Side-chain swaps in a minibinder against a Flavobacterium PAS domain-containing protein

A helix-borne tyrosine marked one end of the binding site on the target, a PAS domain-containing protein from Flavobacterium. From there the site ran along a helical face of mixed nonpolar and polar residues to a short loop and a following helix bearing acidic side chains. The starting design was a 73-residue minibinder that met this surface with two helices. All structures and effects were computed, not measured, each effect reflecting how a model judged the predicted interface.

Target sequence: MFEEYEKALEKHQKSLKVTSLPLISWDFYGLQMHEIKEFNTLQNNWKDKIVYVDIIESKKVIIVTDHNFKIIFSSRNVTEMNGYNYREIIGKSPRIFQGKETSEETKNNIRLAIKERKPFKEVILNYKKNGETYLCEIDALPKFDRKGNFLNYIAFEKTA

Starting design: SRPVSEEEFAELFRLLFEKLQSSDDPAVRERLRDLMRRLESYFNGYIIPPGEASPADVNAFFDEAYAFLEANQ

The two are predicted to dock like this:
């Protein structure tokens, strides 16, 4: 009687262990592996690829834009920097982070660098989702395919 | 050699990254970064099509990585 119960319990526990990975671990590091998968799928056509692991330890925010300068990828830690969820910024211009007090000179420097498809480094006054300002250090690089066609900008961002 | 799932890649990444965050020894930290770079490379060549990494090569890497983690508990 107890033997049959204990065998059923043991089988259930083994089934549970086999079929259920720690959900908390998957929520945290599963999200990072999905992020790595998304990024590496995105960069597949870049001539000069980035090893995503090399930049994850820096804790910088990563933003990638398409040829129309619309966001197509963001690292999940963007929320910690500015309060936006990464999903809500996809398809938007990085101009959504700017506001009344953002320097026109800095915006012009960025615009000119982008027009020329050149790397740029700037410190820009940005606005969080809640309206608070912060200084954002941006280090941005243009990315090209093997034929030299412009594809994307990648920006590495942190609070100053 | 057995197939390796995306979930097994994610679990190994979790273990390597957690150890990196808790380690102060520069040699251990550099080895962990090397293992994580190679994990990403295998992930790209095995899970993300078109994959060219063989199951045997991936299994050998997993054995090496887990042996390192065991030795550095």
């Amino acid at each position: 009687m107890f033997e049959e119960y204990e065998k059923a319990l043991e089988k259930h526990q083994k089934s549970l262990k086999v079929t259920s990975l720690p959900l908390i671990s998957w929520d945290f590091y599963g999200l990072q592996m999905h992020e790595i998968k998304e990024f590496n799928t995105l960069q597949n056509n870049w001539k000069d690829k980035i090893v995503y692991v090399d930049i994850i330890e820096s804790k910088k925010v990563i933003i990638v834009t398409d040829h129309n300068f619309k966001i197509i990828f963001s690292s999940r830690n963007v929320t910690e920097m500015n309060g936006y969820n990464y999903r809500e910024i996809i398809g938007k211009s990085p101009r959504i982070f700017q506001g009344k007090e953002t320097s026109e000179e800095t915006k012009n420097n960025i615009r000119l660098a982008i027009k020329e498809r050149k790397p740029f480094k700037e410190v820009i006054l940005n606005y969080k989702k809640n309206g608070e300002t912060y200084l954002c250090e941006i280090d941005a690089l243009p990315k090209f395919d093997r034929k030299g066609n412009f594809l994307n900008y990648i920006a590495f961002e942190k609070t100053a | 050699s057995r197939p390796v799932s995306e979930e097994e890649f994610a679990e190994l990444f979790r273990l390597l990254f957690e150890k990196l965050q808790s380690s102060d020894d520069p040699a251990v930290r550099e080895r962990l970064r090397d293992l994580m770079r190679r994990l990403e490379s295998y992930f790209n060549g095995y899970i993300i099509p078109p994959g060219e990494a063989s199951p045997a090569d991936v299994n050998a890497f997993f054995d090496e990585a887990y042996a390192f983690l065991e030795a550095n508990q």

In the starting model, the binder's first helix laid A10 and F13 against target M33, and R14, F17 and E18 against the tyrosine, target Y29. Its second helix placed E40 near the target's loop and directed arginines at target D54 and E57. Each candidate was built from, and compared with, the best design so far, called the baseline. Swaps always refer to binder positions.

(1) E7->G/E18->F/E40->L was predicted to be very harmful. The model could no longer place the binder with confidence. In the baseline, binder E7 had no stable contact with the target, and E18 rested on target Y29. Binder E40 lay against target I36, V51, Y52 and V53, and formed hydrogen bonds with target N40 and the backbone of Y52 and V53. Leucine cannot make those bonds, and glycine tends to weaken a helix, but the loss could not be assigned to any one swap. None was kept.

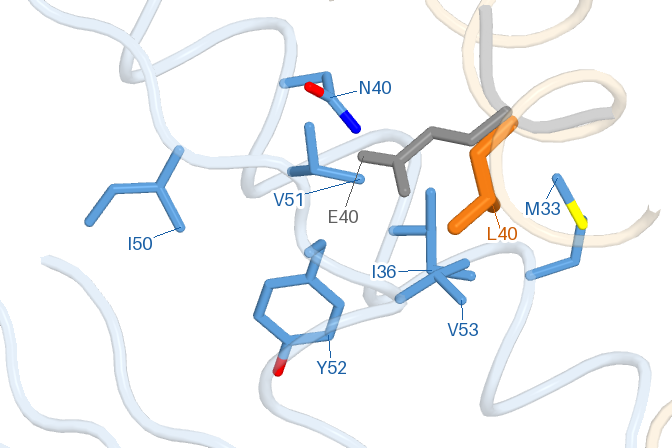
E40->L overlaid on the baseline pose near target I36, N40, V51, Y52 and V53, with the old side chain in gray, the new one in orange and target residues in blue. Here and below, any dashes link polar atoms that lie close in one sampled model; the text counts only contacts that most of the models share.

(2) F17->M was predicted to be harmless, though it brought no clear gain. The phenylalanine in the binder's first helix had rested against target Y29, whereas the methionine only grazed target I56. The binder settled in a shifted position, and its R37 gained a packing contact with target D54. An aromatic ring therefore appeared dispensable at position 17. The starting design remained the baseline.

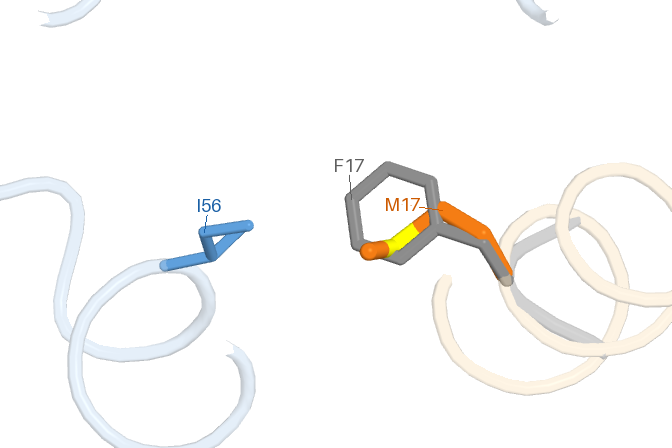
F17->M beside target I56, with the old binder overlaid on the new pose.

(3) For E7->A/A10->V/F17->M, the predicted effect was positive. Binder A10 had touched only target M33, while the valine reached target W26, Y29 and G30 as well. Binder A7 brushed target W26, M17 took over the phenylalanine's contact with target Y29, and F13 also came to lie against that tyrosine. A glycine leaves room on a helix surface, and valine plausibly filled the space over target G30 better than alanine had. Because F17->M had been neutral alone, the gain probably involved the other swaps, but neither was isolated. All three were carried forward in the new baseline.

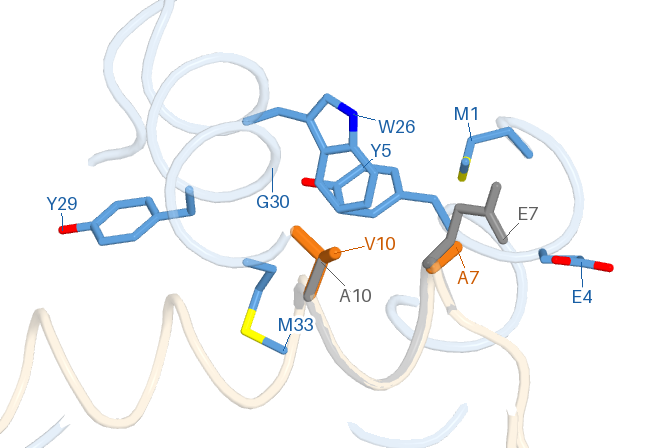
A10->V and E7->A near target W26, Y29, G30 and M33, with the old binder overlaid on the new pose.

(4) E40->R had a strongly negative predicted effect, leaving no reliable bound arrangement. This single swap removed the glutamate in the binder's second helix that bonded to target N40 and to the backbone of target Y52 and V53. Backbone NH groups at the start of a helix are good partners for a carboxylate, which accepts hydrogen bonds and suits the local positive polarity. Arginine is longer, positively charged and a donor, so it probably could not serve the same site. The baseline kept E40.

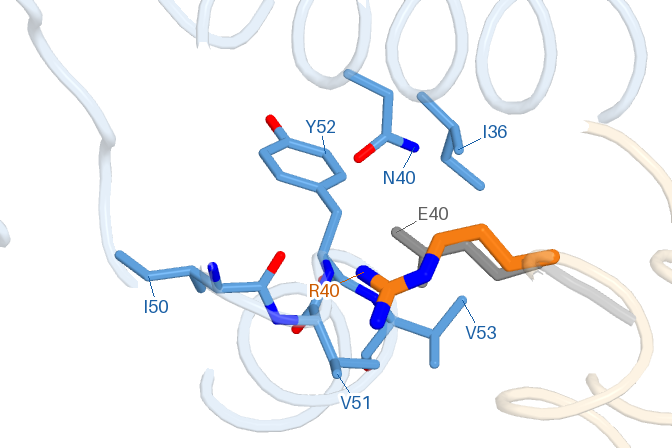
E40->R overlaid on the baseline pose near target N40, V51, Y52 and V53.

(5) The swap R29->Y was predicted to be very harmful. Binder R29, in the second helix, had formed a salt bridge with target E57. The tyrosine still reached E57, lying against it and making a hydrogen bond, but the binder's position changed. A neutral hydroxyl was apparently a poor substitute for a positive charge opposite this acidic part of the target. The arginine was retained.

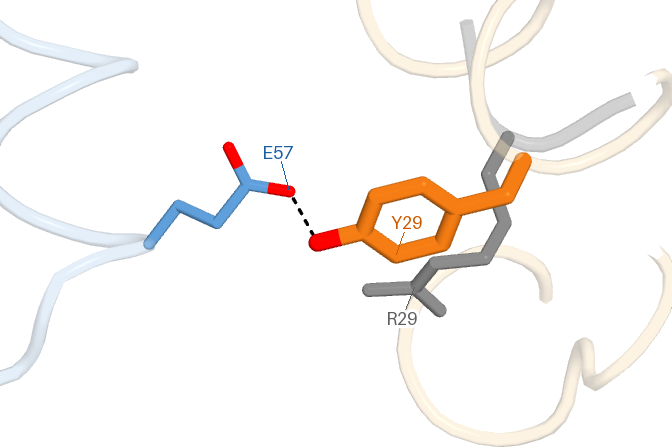
R29->Y beside target E57.

(6) With R14->E, the predicted effect was strongly negative. The arginine in the binder's first helix had lain against target Y29, and the glutamate touched both Y29 and target W26. The binder moved, however, and its L20 lost contact with target E57. The contacts alone did not explain so large a loss. One possibility is that arginine's flat, positive end suits an aromatic neighbour better than a carboxylate does, and the swap also put a negative charge one turn from binder E18. The baseline was unchanged.

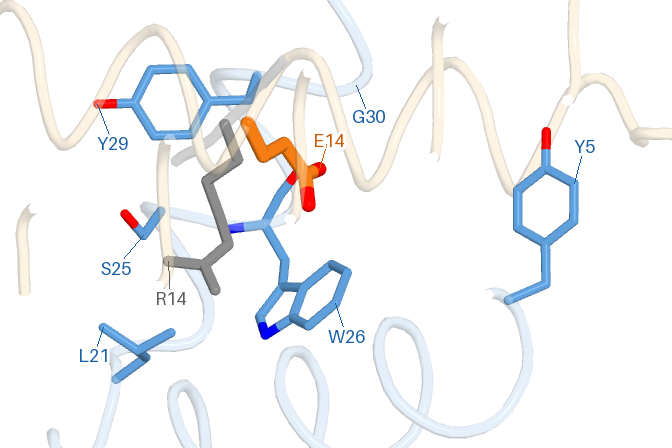
R14->E near target W26, Y29 and G30.

(7) P49->F was predicted to be very helpful. The proline, in the loop after the binder's second helix, had made no lasting contact with the target. The phenylalanine lay against target N44, extending the interface along the target helix. Although asparagine is polar, its flat amide and its methylene offer a surface that a ring can cover, which may account for the gain. Removing proline could also have freed the loop to adjust. This candidate became the baseline.

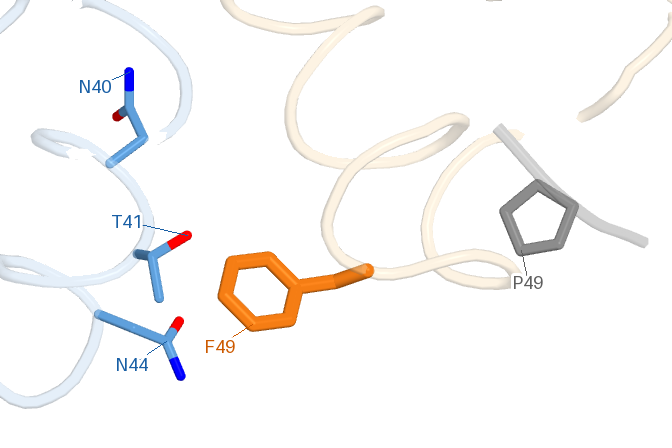
P49->F near target N40, T41 and N44, with the old binder overlaid on the new pose.

(8) Predictions for I47->V showed essentially no effect. At the end of the binder's second helix, isoleucine and valine each made only glancing contact with target K37. The methyl group that distinguishes them seemed to contribute little at this edge of the interface. The swap was harmless but was not adopted.

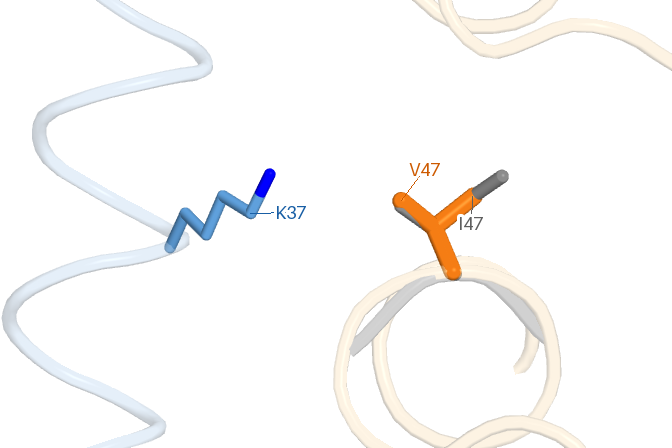
I47->V beside target K37.

(9) V10->I/F13->V/R14->N was predicted to be severely harmful. Binder F13 had spread across target Y29, Q32, M33 and I36, whereas valine there reached only M33. At binder position 10, isoleucine kept target M33 but lost the contact valine had made with G30. Binder N14 still touched target Y29, but the pose changed and binder E18 left that tyrosine. Shrinking the central ring was a plausible cause, although the swaps were not separated and position 14 had already proved sensitive. All three were discarded.

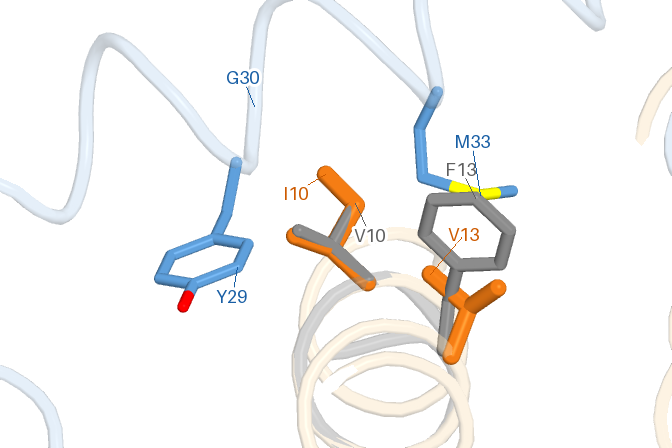
V10->I and F13->V near target Y29, G30 and M33, with the old binder overlaid on the new pose.

(10) The predicted effect of M36->Q/E40->S/I47->M was strongly negative, and no dependable pose emerged. Binder M36 had provided a nonpolar contact with target V53, and I47 had only skimmed target K37. Glutamine made position 36 more polar, while serine at position 40 was probably too short to reproduce the glutamate's bonds to target N40, Y52 and V53. That reading agreed with candidate 4, but the other two swaps could also have contributed. The baseline stood.

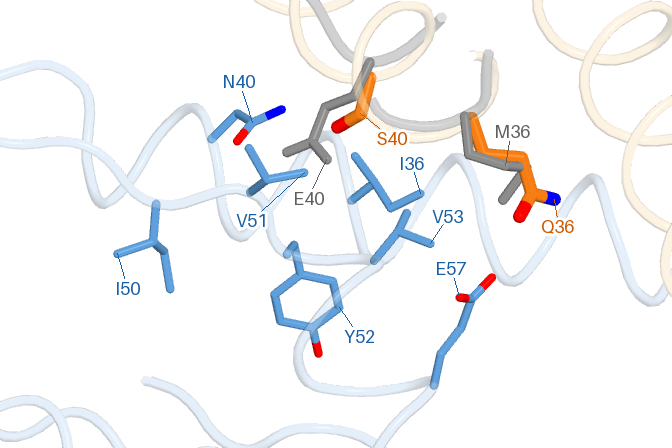
E40->S and M36->Q near target I36, N40, Y52, V53 and E57.

(11) F49->Q was predicted to be harmful. In the binder's loop, glutamine kept the contact with target N44 and added a hydrogen bond to it. Elsewhere, binder E40 gained packing against target N40, and binder V10 lost target G30. An exposed hydrogen bond competes with water and often yields little, so it may not have compensated for the broad surface of the ring. The result suggested that phenylalanine offered more than the mere absence of proline, and F49 was kept.

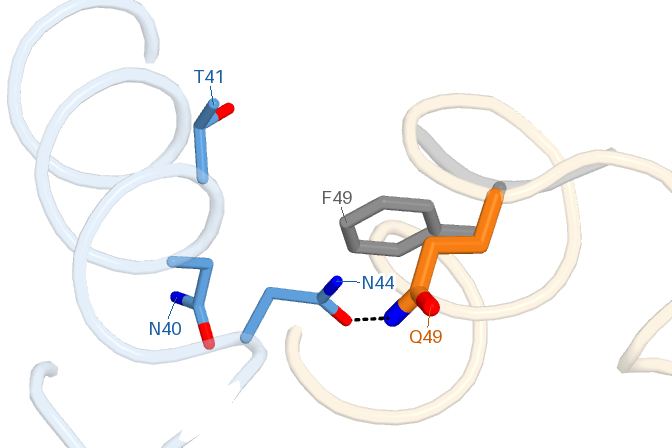
F49->Q near target N40, T41 and N44.

(12) For E6->M/E18->Y/E40->A, a large negative effect was predicted, with the binder's placement left uncertain. Methionine could not continue the salt bridge between binder E6 and target K37, and tyrosine put a bulkier group where binder E18 had met target Y29. Alanine removed the carboxylate that had bonded to the backbone of target Y52 and V53. That loss might have been sufficient, but the individual effects were unresolved. No swap was carried forward.

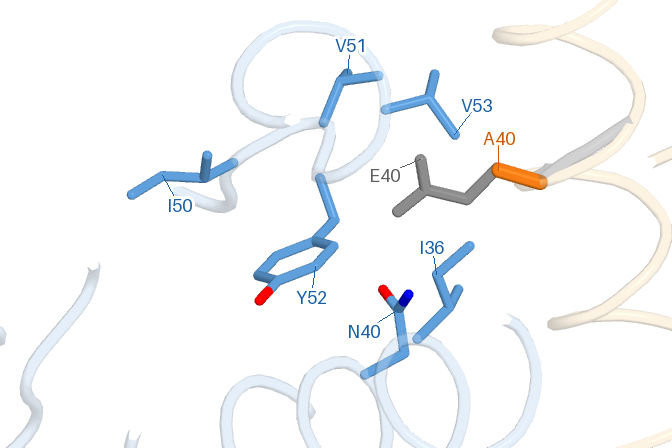
E40->A overlaid on the baseline pose near target I36, N40, Y52 and V53.

(13) A7->Y/R14->S/E40->K was predicted to be highly harmful. Here too the model found no trustworthy complex. Binder A7 had no consistent target contact in the baseline, while R14 had covered part of target Y29 with a much longer side chain than serine. Lysine at binder position 40, like arginine earlier, presented a positive donor to a target backbone that appeared to favor an acceptor. With two sensitive positions altered at once, no single cause could be named. The baseline was retained.

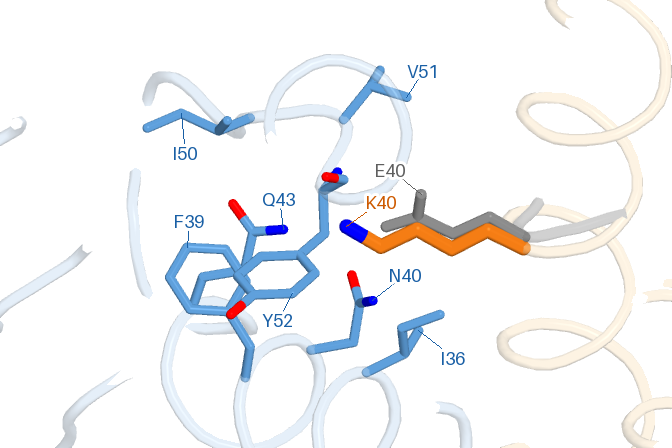
E40->K overlaid on the baseline pose near target I36, N40, V51 and Y52.

(14) F9->E gave a strongly negative predicted effect. The phenylalanine in the binder's first helix had only brushed target M33, whereas the glutamate lay against M33 and formed a salt bridge with target K37. The binder shifted, and its E6 lost its own bridge to K37. Binder E40 lost target V51, binder I48 moved from target K37 to V51, and binder M17 picked up target I56. The new salt bridge thus replaced an existing one. A ring with so little target contact may mainly have supported the binder's own fold, although the contacts did not establish this. F9 stayed in the baseline.

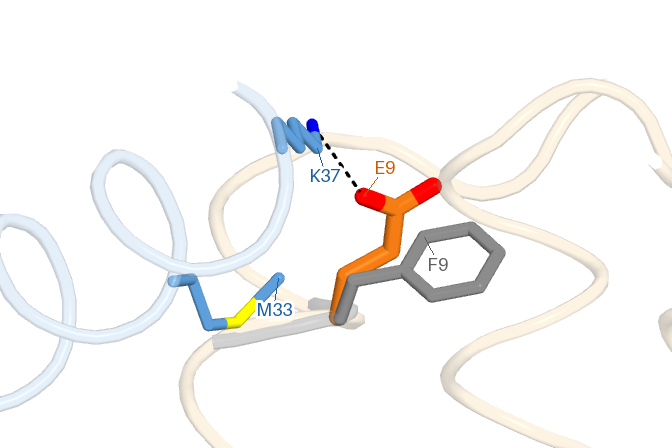
F9->E near target M33 and K37, with the old binder overlaid on the new pose.

(15) The combination E8->D/V10->P/F49->R was predicted to be very harmful. Neither acid at binder position 8 engaged the target steadily. Proline at binder position 10 kept target M33 but lost G30, and its lack of a backbone NH could have strained the first helix. Arginine at binder position 49 exchanged packing on target N44 for a hydrogen bond, recalling the polar replacement in candidate 11. Either of these two swaps could have mattered, and the set was not kept.

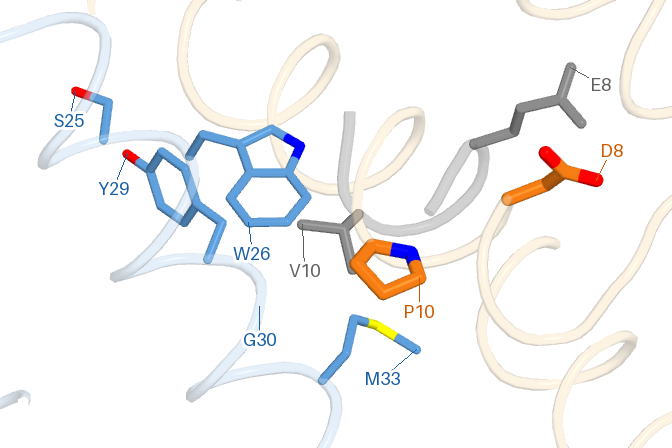
V10->P and E8->D near target W26, Y29, G30 and M33.

(16) E40->F was predicted to be very harmful, and the model produced no convincing pose. Binder E40 had been surrounded by target I36, V51, Y52 and V53, largely nonpolar neighbours that might seem to suit a ring. Phenylalanine, however, is bulkier and cannot bond to target N40 or the backbone of Y52 and V53. Together with candidate 4, this suggested that the site required the glutamate's polar interactions, which nonpolar bulk could not replace. The baseline did not change.

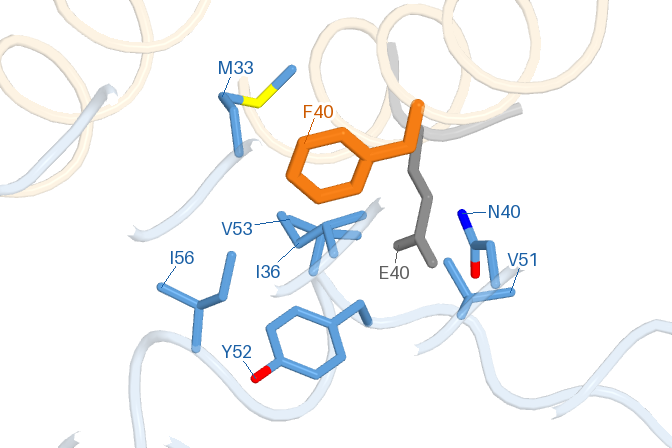
E40->F near target I36, N40, V51, Y52 and V53.

The best design overall was candidate 7, which carried E7->A/A10->V/F17->M/P49->F relative to the start. It was predicted to be a large improvement on the starting design, and its interface was modelled with confidence.

Final design: SRPVSEAEFVELFRLLMEKLQSSDDPAVRERLRDLMRRLESYFNGYIIFPGEASPADVNAFFDEAYAFLEANQ

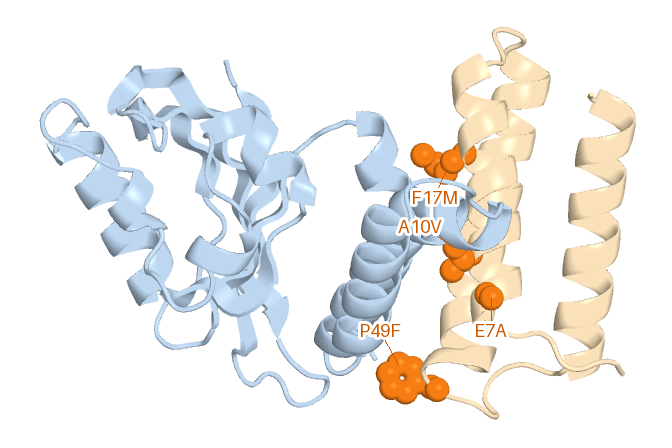
The final complex, with the target in pale blue, the binder in pale orange and the side chains that differ from the start as orange spheres.

The predictions most consistently favored glutamate at binder position 40, bonded to target N40 and the backbone of target Y52 and V53. Every candidate that replaced it lost a reliable pose, although only arginine and phenylalanine were tested alone. They also favored arginine at binder position 29 opposite target E57, arginine at 14 against target Y29, and phenylalanine at 49 over target N44. The salt bridges from binder E6, R33 and R37 to target K37, E57 and D54, respectively, persisted in the final model but were not tested singly.

On the target's nonpolar face around Y29, G30, M33 and I36, the predictions favored a compact valine at binder position 10 and a large ring at 13, on evidence from combined swaps only. Position 17 accepted phenylalanine or methionine, and 47 accepted isoleucine or valine. They argued against removing or reversing the key charges, replacing binder F9 with an acid, and trading the ring at 49 for a polar side chain, even when the replacement made a new hydrogen bond or salt bridge.